# Mutating a minibinder for a DUF302 protein

The target is a bacterial DUF302 domain-containing protein.

Target sequence: MKRFEITVKSEKSFDQAVSAIEEKAAEKGFRVLHTHDVAKTLTEKGFAREPLKIVEICNAKYASQVLEKDVRIALMLPCPISIYEQKGETFISTMLPTAIVDFFPEAGIETLASDVERIVLDIINLAK

Starting binder sequence: GFNALEKFPDPESWFEFRMQFMATFLDLVRERGYELEEMTGKQVSKFFDENFEAVEAEIEAQQ

Co-folded model of the target and the binder:
């Protein structure tokens, strides 16, 4: 498989980076559907770790278009953006939307996936 | 069909279903003697198509 993820360092604190991702997603036409506090959930189950949140974003138009091609693409939705702290530094990570094409090569979603990927990378670059 | 969409409508249960689906799918891939990283995109797609319903049914049976 070709490249499927990107990780960048943020100059913001963990909490500021999470808020910036939520703000920039909204500015770019993506709704924040939910933010999972993974570190809190794992800590409650006895597995302590450093801060980690996953912000799930969605654009209904793009989602509708890909789901029309193959409803099983829903397993890759909504788009997750991970924000995590490691040794006092903040990182933002996501799976590249174009990686979905390898799972559904005949769905004809290459252009849609590339368009979504460009927007997601712009969100991350503006928020970092 | 894809009954999970109706069964797990809230964000947290949907997130958990997706993770369980992928874990179950990877277990099935390994049971058949494959490693996902060694498969071509065409092989991944074919295996996914052939086993989607079996993986969904296995997760539903574990409820």
């Amino acid at each position: 498989m070709k490249r499927f993820e990107i990780t960048v360092k943020s100059e913001k604190s963990f909490d500021q980076a999470v808020s910036a991702i939520e703000e920039k997603a909204a500015e770019k036409g993506f709704r924040v559907l939910h933010t999972h506090d993974v570190a809190k959930t794992l800590t409650e189950k006895g597995f302590a770790r450093e801060p980690l949140k996953i912000v799930e974003i969605c654009n209904a138009k793009y989602a509708s278009q890909v789901l029309e091609k193959d409803v099983r693409i829903a397993l890759m939705l909504p788009c997750p953006i991970s924000i995590y702290e490691q040794k006092g530094e903040t990182f933002i990570s996501t799976m590249l939307p174009t990686a979905i094409v390898d799972f559904f090569p005949e769905a004809g979603i290459e252009t849609l996936a590339s368009d979504v990927e460009r927007i997601v990378l712009d969100i991350i670059n503006l928020a970092k | 069909g894809f009954n999970a969409l109706e069964k797990f409508p809230d964000p947290e249960s949907w997130f958990e279903f997706r993770m369980q689906f992928m874990a179950t799918f990877l277990d099935l891939v390994r049971e058949r003697g494959y490693e996902l990283e060694e498969m071509t995109g065409k092989q991944v797609s074919k295996f996914f198509d052939e086993n989607f319903e079996a993986v969904e049914a296995e997760i539903e049976a574990q409820q």

All structures and changes in binding described here are computational predictions, and none has been tested by experiment.

## Aromatic residues of the binder helices

F15H, in the binder's first helix, weakens predicted binding. F15 lies against target H36 and I54, and the smaller, more polar histidine is probably a poorer partner for that surface. The mutant cannot be placed reliably on the target, so the starting design remains the parent, the sequence on which the next mutant is built.

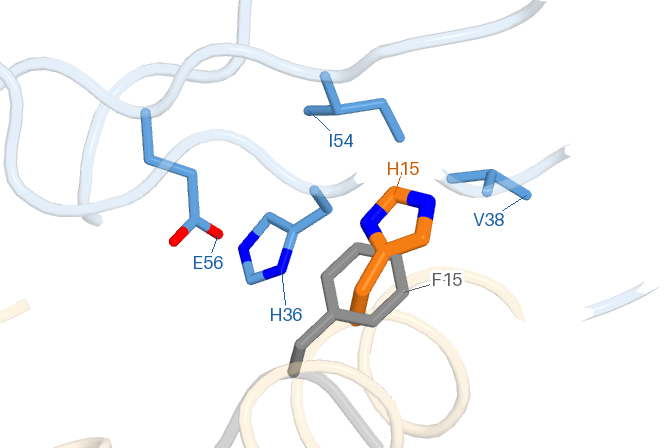
F15H beside target H36, V38, I54 and E56, with the old side chain in gray, the new one in orange and target residues in blue. The close-ups each come from a single predicted structure, whose polar contacts are dashed; some don't hold up in repeat predictions, and the text doesn't count them.

Predicted binding is also weaker for F21W/F52W. Both phenylalanines touch target L75, and F52 reaches target R72 as well. Two bulkier rings may crowd this patch, but the mutant's placement is uncertain and neither mutation can be blamed alone. The parent is unchanged.

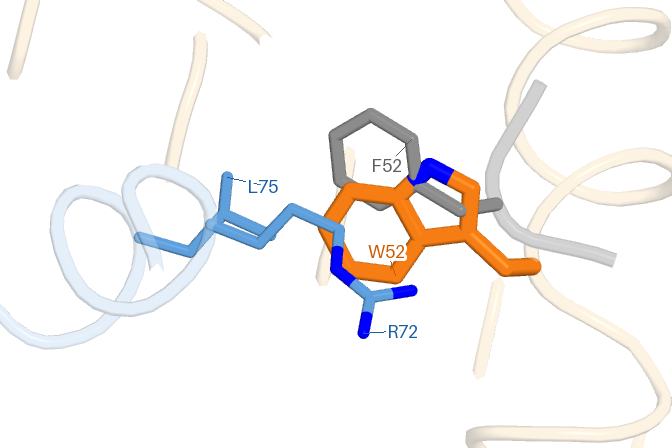
F52W beside target R72 and L75.

## The second helix and its surroundings

F8Y/G41S gives stronger predicted binding and becomes the parent. Binder position 8, in a loop, makes no lasting target contact with either side chain. In the second helix, G41 only grazes target D102, whereas S41 rests against it and forms a hydrogen bond. That bond is a plausible source of the gain, although the mutations are not tested separately.

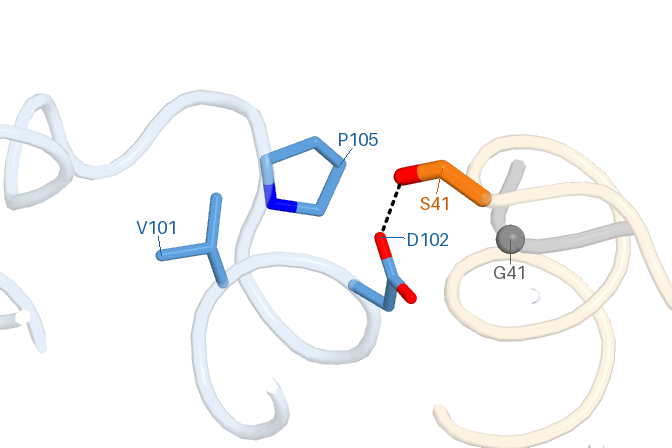
G41S near target V101, D102 and P105.

I59T strengthens predicted binding again and is carried forward. Neither isoleucine nor threonine at this second-helix position stays in touch with the target, and binder F48 loses its contact with target L75. The contacts do not explain the improvement.

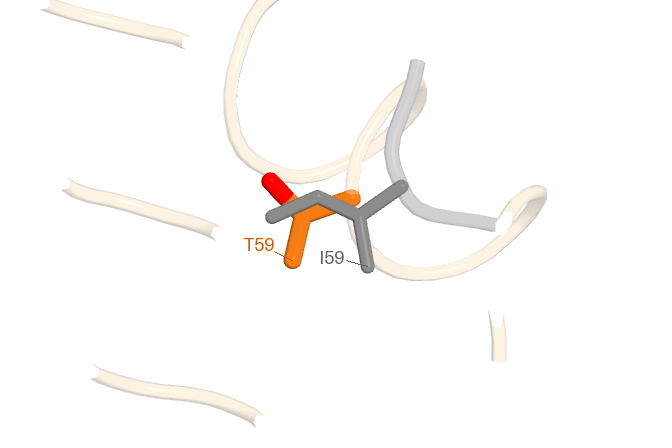
I59T, with no target residue close enough to be drawn.

With F52I, predicted binding is much weaker, and the parent keeps F52. Isoleucine still meets target R72 and L75, but binder F2 loses target V71 and binder F17 loses target L75. The ring therefore seems to support neighboring aromatic residues in a way that a shorter, branched side chain cannot.

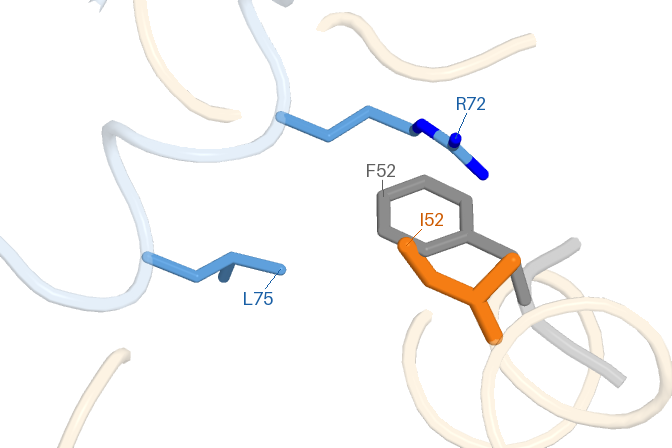
F52I beside target R72 and L75.

## Around the target's histidines and F103

E12S/M22V has weaker predicted binding and is set aside. Binder E12 hydrogen-bonds to target H34 and H36, which the short serine scarcely reaches. M22 leans on target F103, while valine makes no persistent contact, and binder L5 also loses target A74. Both mutations shorten a first-helix side chain, and either could account for the decline.

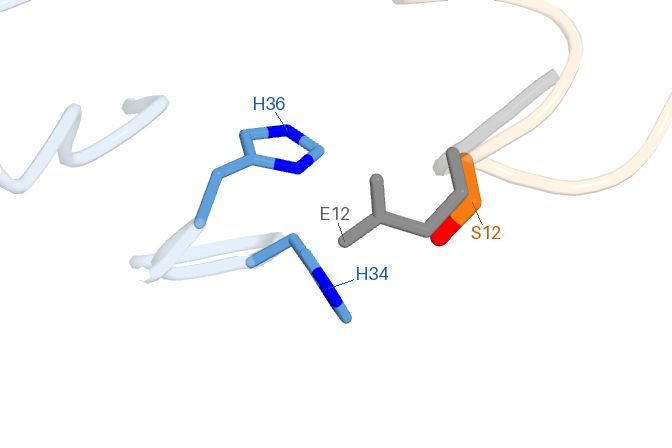
E12S beside target H34 and H36.

F25W/E37Y makes predicted binding far weaker and is also dropped. In the parent, F25 on the first helix contacts target F103, and loop residue E37 forms a backbone hydrogen bond with the backbone of target M1. Larger aromatic groups might disturb either site, but the mutant has no dependable bound model to show which.

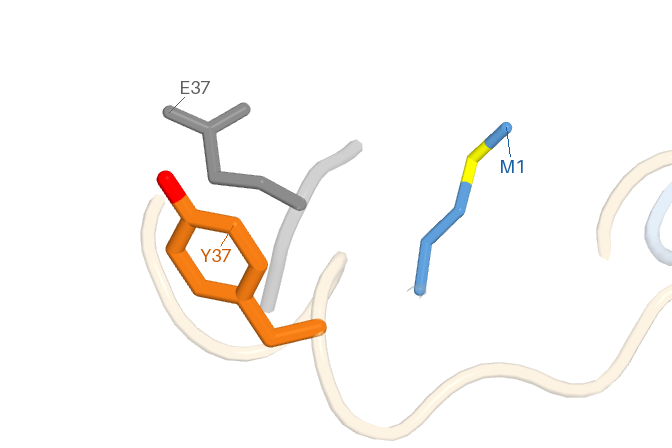
E37Y near target M1, with the mutant superimposed on the parent's pose.

T24I/V44I makes predicted binding far stronger, and this mutant becomes the parent. Position 24, in the first helix, has no sustained target contact before or after. In the second helix, I44 keeps the valine's contacts with target D102 and F103 and, being one carbon larger, also reaches target K2.

The binder's connecting loop shifts too. L36 moves from target M1 to F4, E37 settles against target M1, and the backbone hydrogen bonds from E37 and M39 to target M1 give way to one between E37 and target K2. Better filling of this corner may explain the gain, though an indirect contribution from I24 cannot be excluded.

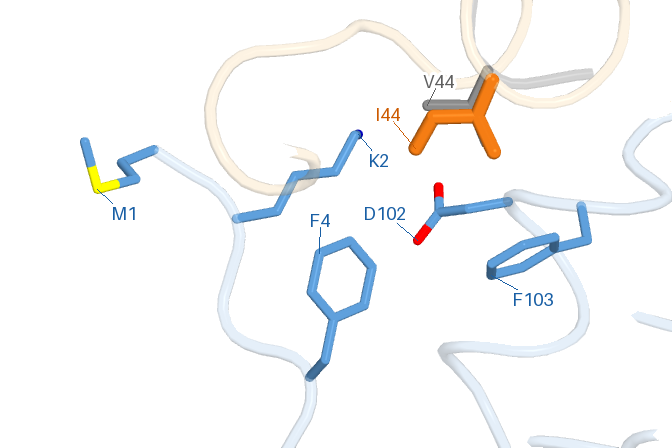
V44I among target M1, K2, F4, D102 and F103.

## The first helix and the connecting loop

Predicted binding is much weaker for F15V/L36I, which is not kept. V15 still touches target H36 but falls short of I54, and I36 contacts target M1 in place of F4 and F103. Binder E37 loses its backbone bond to target K2, although F48 regains target L75. Both replacements are hydrophobic, which suggests that size and shape matter for at least one of these sites.

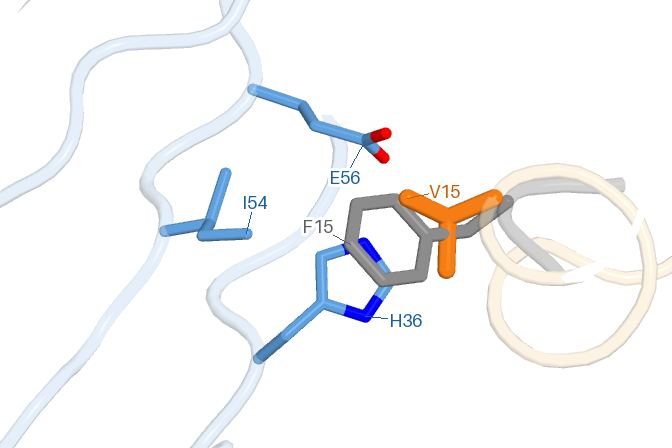
F15V near target H36, I54 and E56.

M39D greatly weakens predicted binding, so methionine stays. This loop residue only brushes target K2, and so slight a contact does not explain the loss. A short, charged aspartate might alter the loop's conformation, but the mutant's bound arrangement is too uncertain to tell.

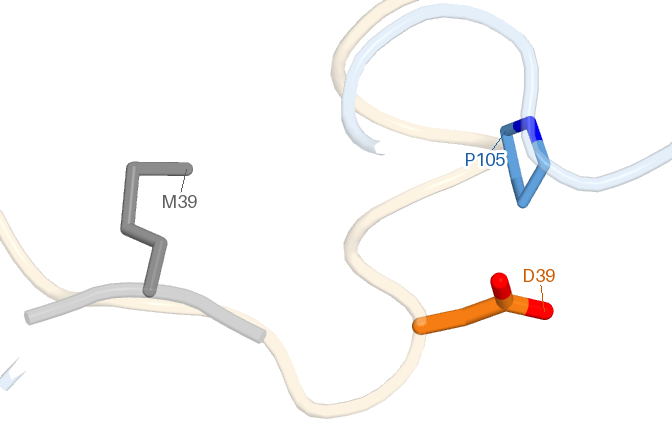
M39D near target P105, with the mutant superimposed on the parent's pose.

R18V is predicted to bind much more weakly and is rejected. From the first helix, R18 forms a salt bridge with target E56, hydrogen-bonds to the backbone of target L77 and lies along target L75 and L77. Valine retains only the L75 contact. Other binder contacts shift as well, but the likeliest cause is the loss of arginine's combination of reach, positive charge and hydrogen-bond donors.

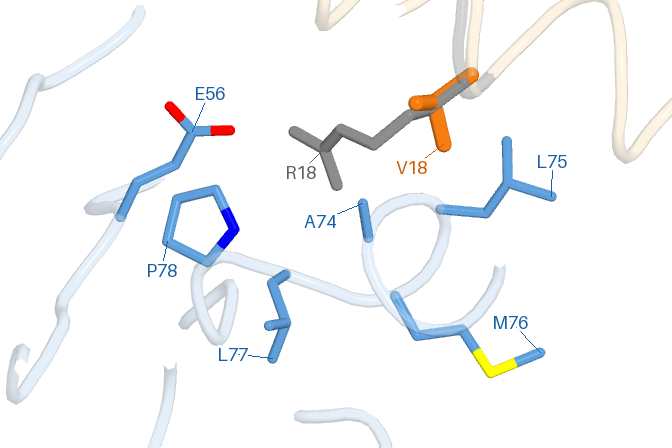
R18V beside target E56 and the stretch from A74 to P78.

For F25L/E37L, predicted binding is far weaker, and the parent stands. L25 hardly reaches target F103. L37 still touches target M1 and K2 but lacks the glutamate's contact with target F4 and its backbone bond to K2, while binder L36 loses target F4 and F103. Leucine has the same backbone groups as glutamate, so the missing bond suggests a displaced loop, which either mutation could cause.

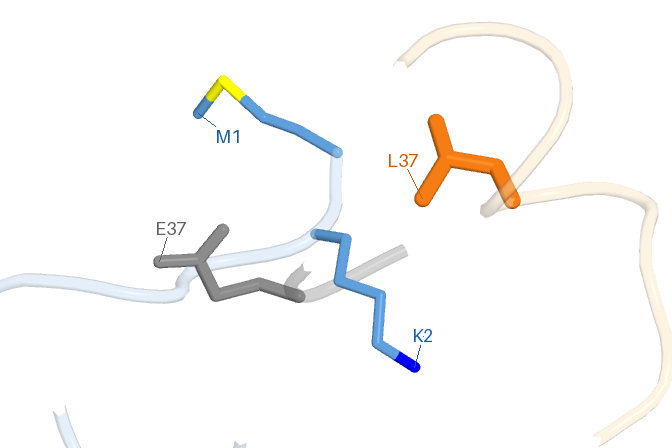
E37L beside target M1 and K2, with the parent superimposed on the mutant's pose.

## Around target L75

F2Y/R18L leaves predicted binding much weaker and is discarded. Near the binder's N terminus, Y2 keeps the phenylalanine's contacts with target V71 and L75 but loses R72. L18 touches target L75 yet cannot form the salt bridge or hydrogen bond of arginine. The resemblance to R18V points to position 18, without clearing F2Y.

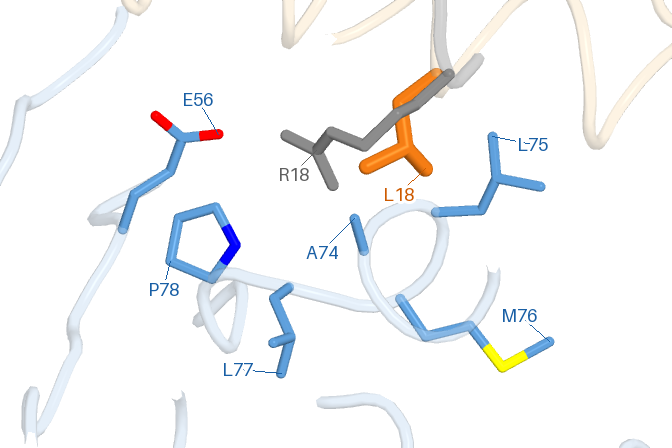
R18L beside target E56 and the stretch from A74 to P78.

F21Q/F48V sharply weakens predicted binding and is not retained. In the parent, F21 meets target L75, and F48 on the second helix sits against target F103 and F104. A polar glutamine and a small valine probably cover these nonpolar residues poorly, although no reliable complex emerges to confirm this.

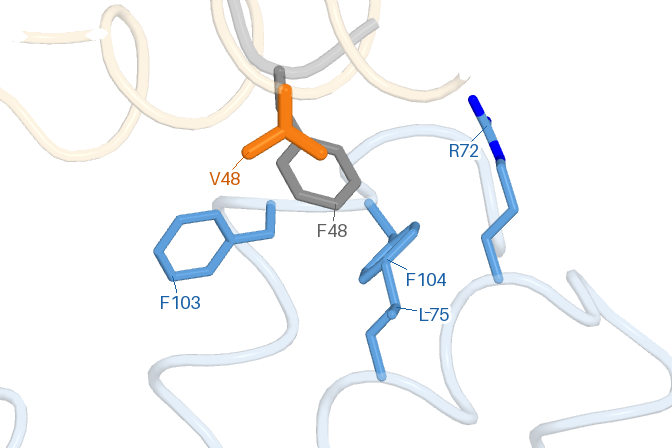
F48V among target R72, L75, F103 and F104.

Much weaker predicted binding also follows from F15D/R18Y, leaving the parent in place. Aspartate puts a negative charge where F15 meets target H36 and I54, and tyrosine removes the positive partner of target E56. Both changes look unfavorable near an acidic residue, but the mutant's own contacts cannot be assigned with confidence.

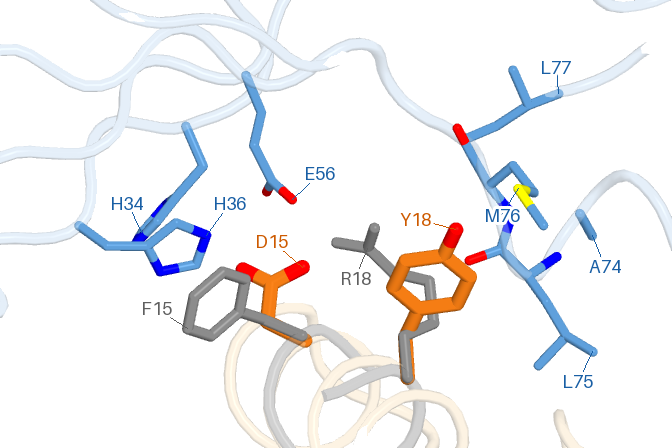
F15D/R18Y near target H34, H36, E56 and A74 to L77, with the mutant superimposed on the parent's pose.

F52I, now made in the parent carrying T24I/V44I, again gives far weaker predicted binding and is dropped. As before, I52 keeps target R72 and L75 while binder F2 and F17 lose target V71 and L75, respectively. The repeated pattern supports the idea that F52 helps position its neighbors.

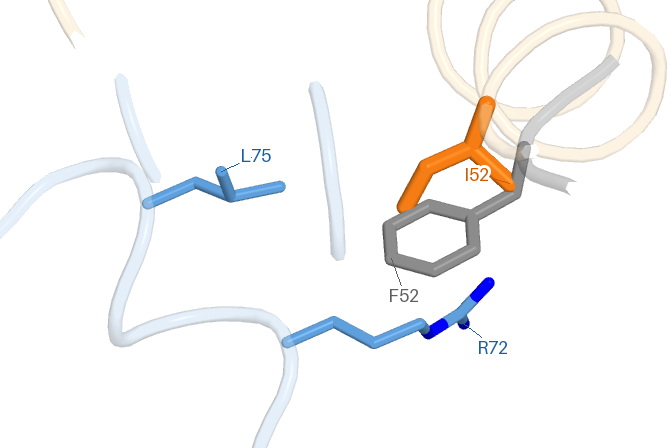
F52I next to target R72 and L75.

## Near target D102, P105 and E56

M22E/S41R is much weaker in predicted binding and is not carried forward. E22 gives up the methionine's contact with target F103 and only skims target L75. R41 touches target D102 and P105 and gains a salt bridge to target E110, but the serine's hydrogen bond to D102 disappears. Binder E37 also loses its backbone bond to target K2. The new charge pair apparently cannot offset these losses.

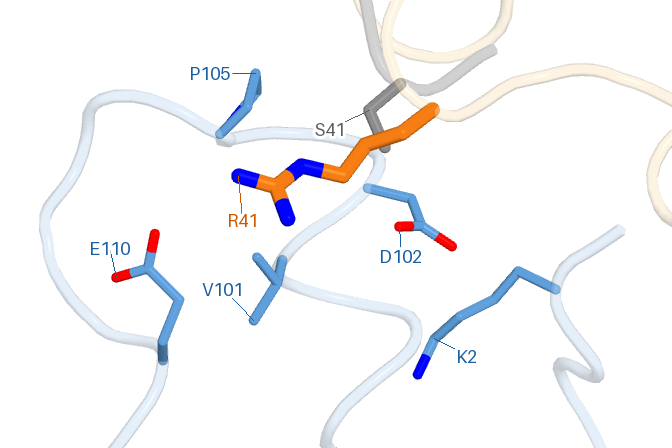
S41R among target K2, V101, D102, P105 and E110.

With R18F/S45H, predicted binding is far weaker, so the parent is kept. Phenylalanine cannot reproduce the polar bonds from R18 to target E56 and L77, and histidine adds bulk where S45 meets target P105. The mutant has no well-defined placement, and the two effects cannot be separated.

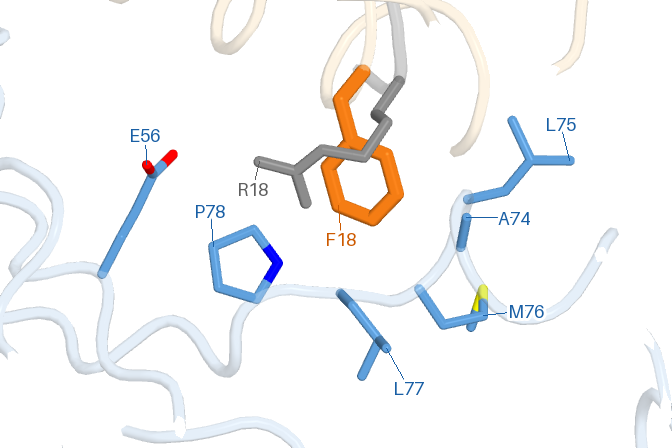
R18F beside target E56 and the stretch from A74 to P78.

R18W/T40E likewise weakens predicted binding greatly and is rejected. Loop residue T40 has only marginal contact with target K2, whereas replacing R18 removes the salt bridge to target E56. The mutant's binding mode is unresolved and T40E may contribute, but the result agrees with every other replacement of R18.

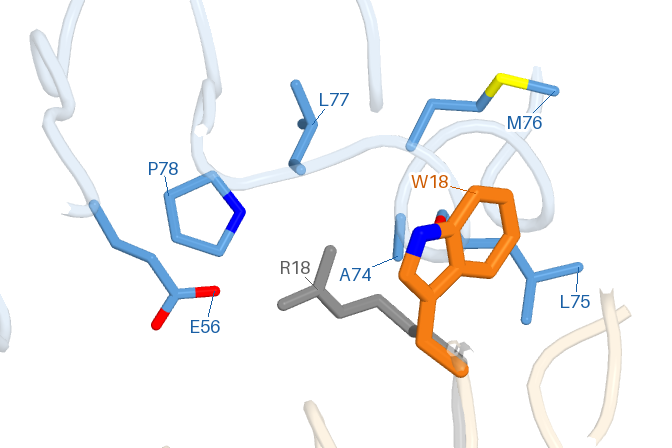
R18W near target E56 and A74 to P78, with the mutant superimposed on the parent's pose.

## The interface as a whole

The best design is the parent established by T24I/V44I. It carries F8Y/T24I/G41S/V44I/I59T, has a confidently modeled interface, and is predicted to bind far more strongly than the starting design.

Final binder sequence: GFNALEKYPDPESWFEFRMQFMAIFLDLVRERGYELEEMTSKQISKFFDENFEAVEAETEAQQ

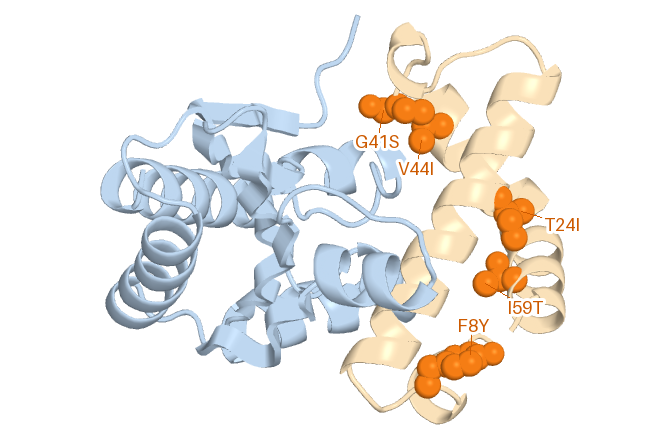
The final complex, with the target in pale blue, the binder in pale orange and side chains that differ from the start as orange spheres.

The predictions favor a broad nonpolar face with a few well-placed polar groups. Binder F2, W14, F17, F21 and F52 surround target L75, while F15 covers target H36 and I54. Binder M22, F25, L36, I44 and F48 gather around target F103. Single mutations support phenylalanine at positions 15 and 52, arginine at 18, methionine at 39 and, for reasons the contacts do not reveal, threonine at 59.

Among the polar contacts, the evidence is clearest for binder R18, which links target E56 and the L77 backbone. Double mutants are consistent with keeping E12 against target H34 and H36, a small hydrogen-bonding serine at 41 beside target D102, and a loop that pairs the E37 backbone with target K2. Binder D49 also forms a salt bridge with target R72, though no mutant tests it.

The predictions disfavor replacing R18 with a hydrophobic or aromatic residue, shrinking or enlarging the interface phenylalanines, and introducing an acidic residue at position 39, and possibly at 15 or 22. They favor side chains that fit their own site while leaving their neighbors' contacts with the target well supported.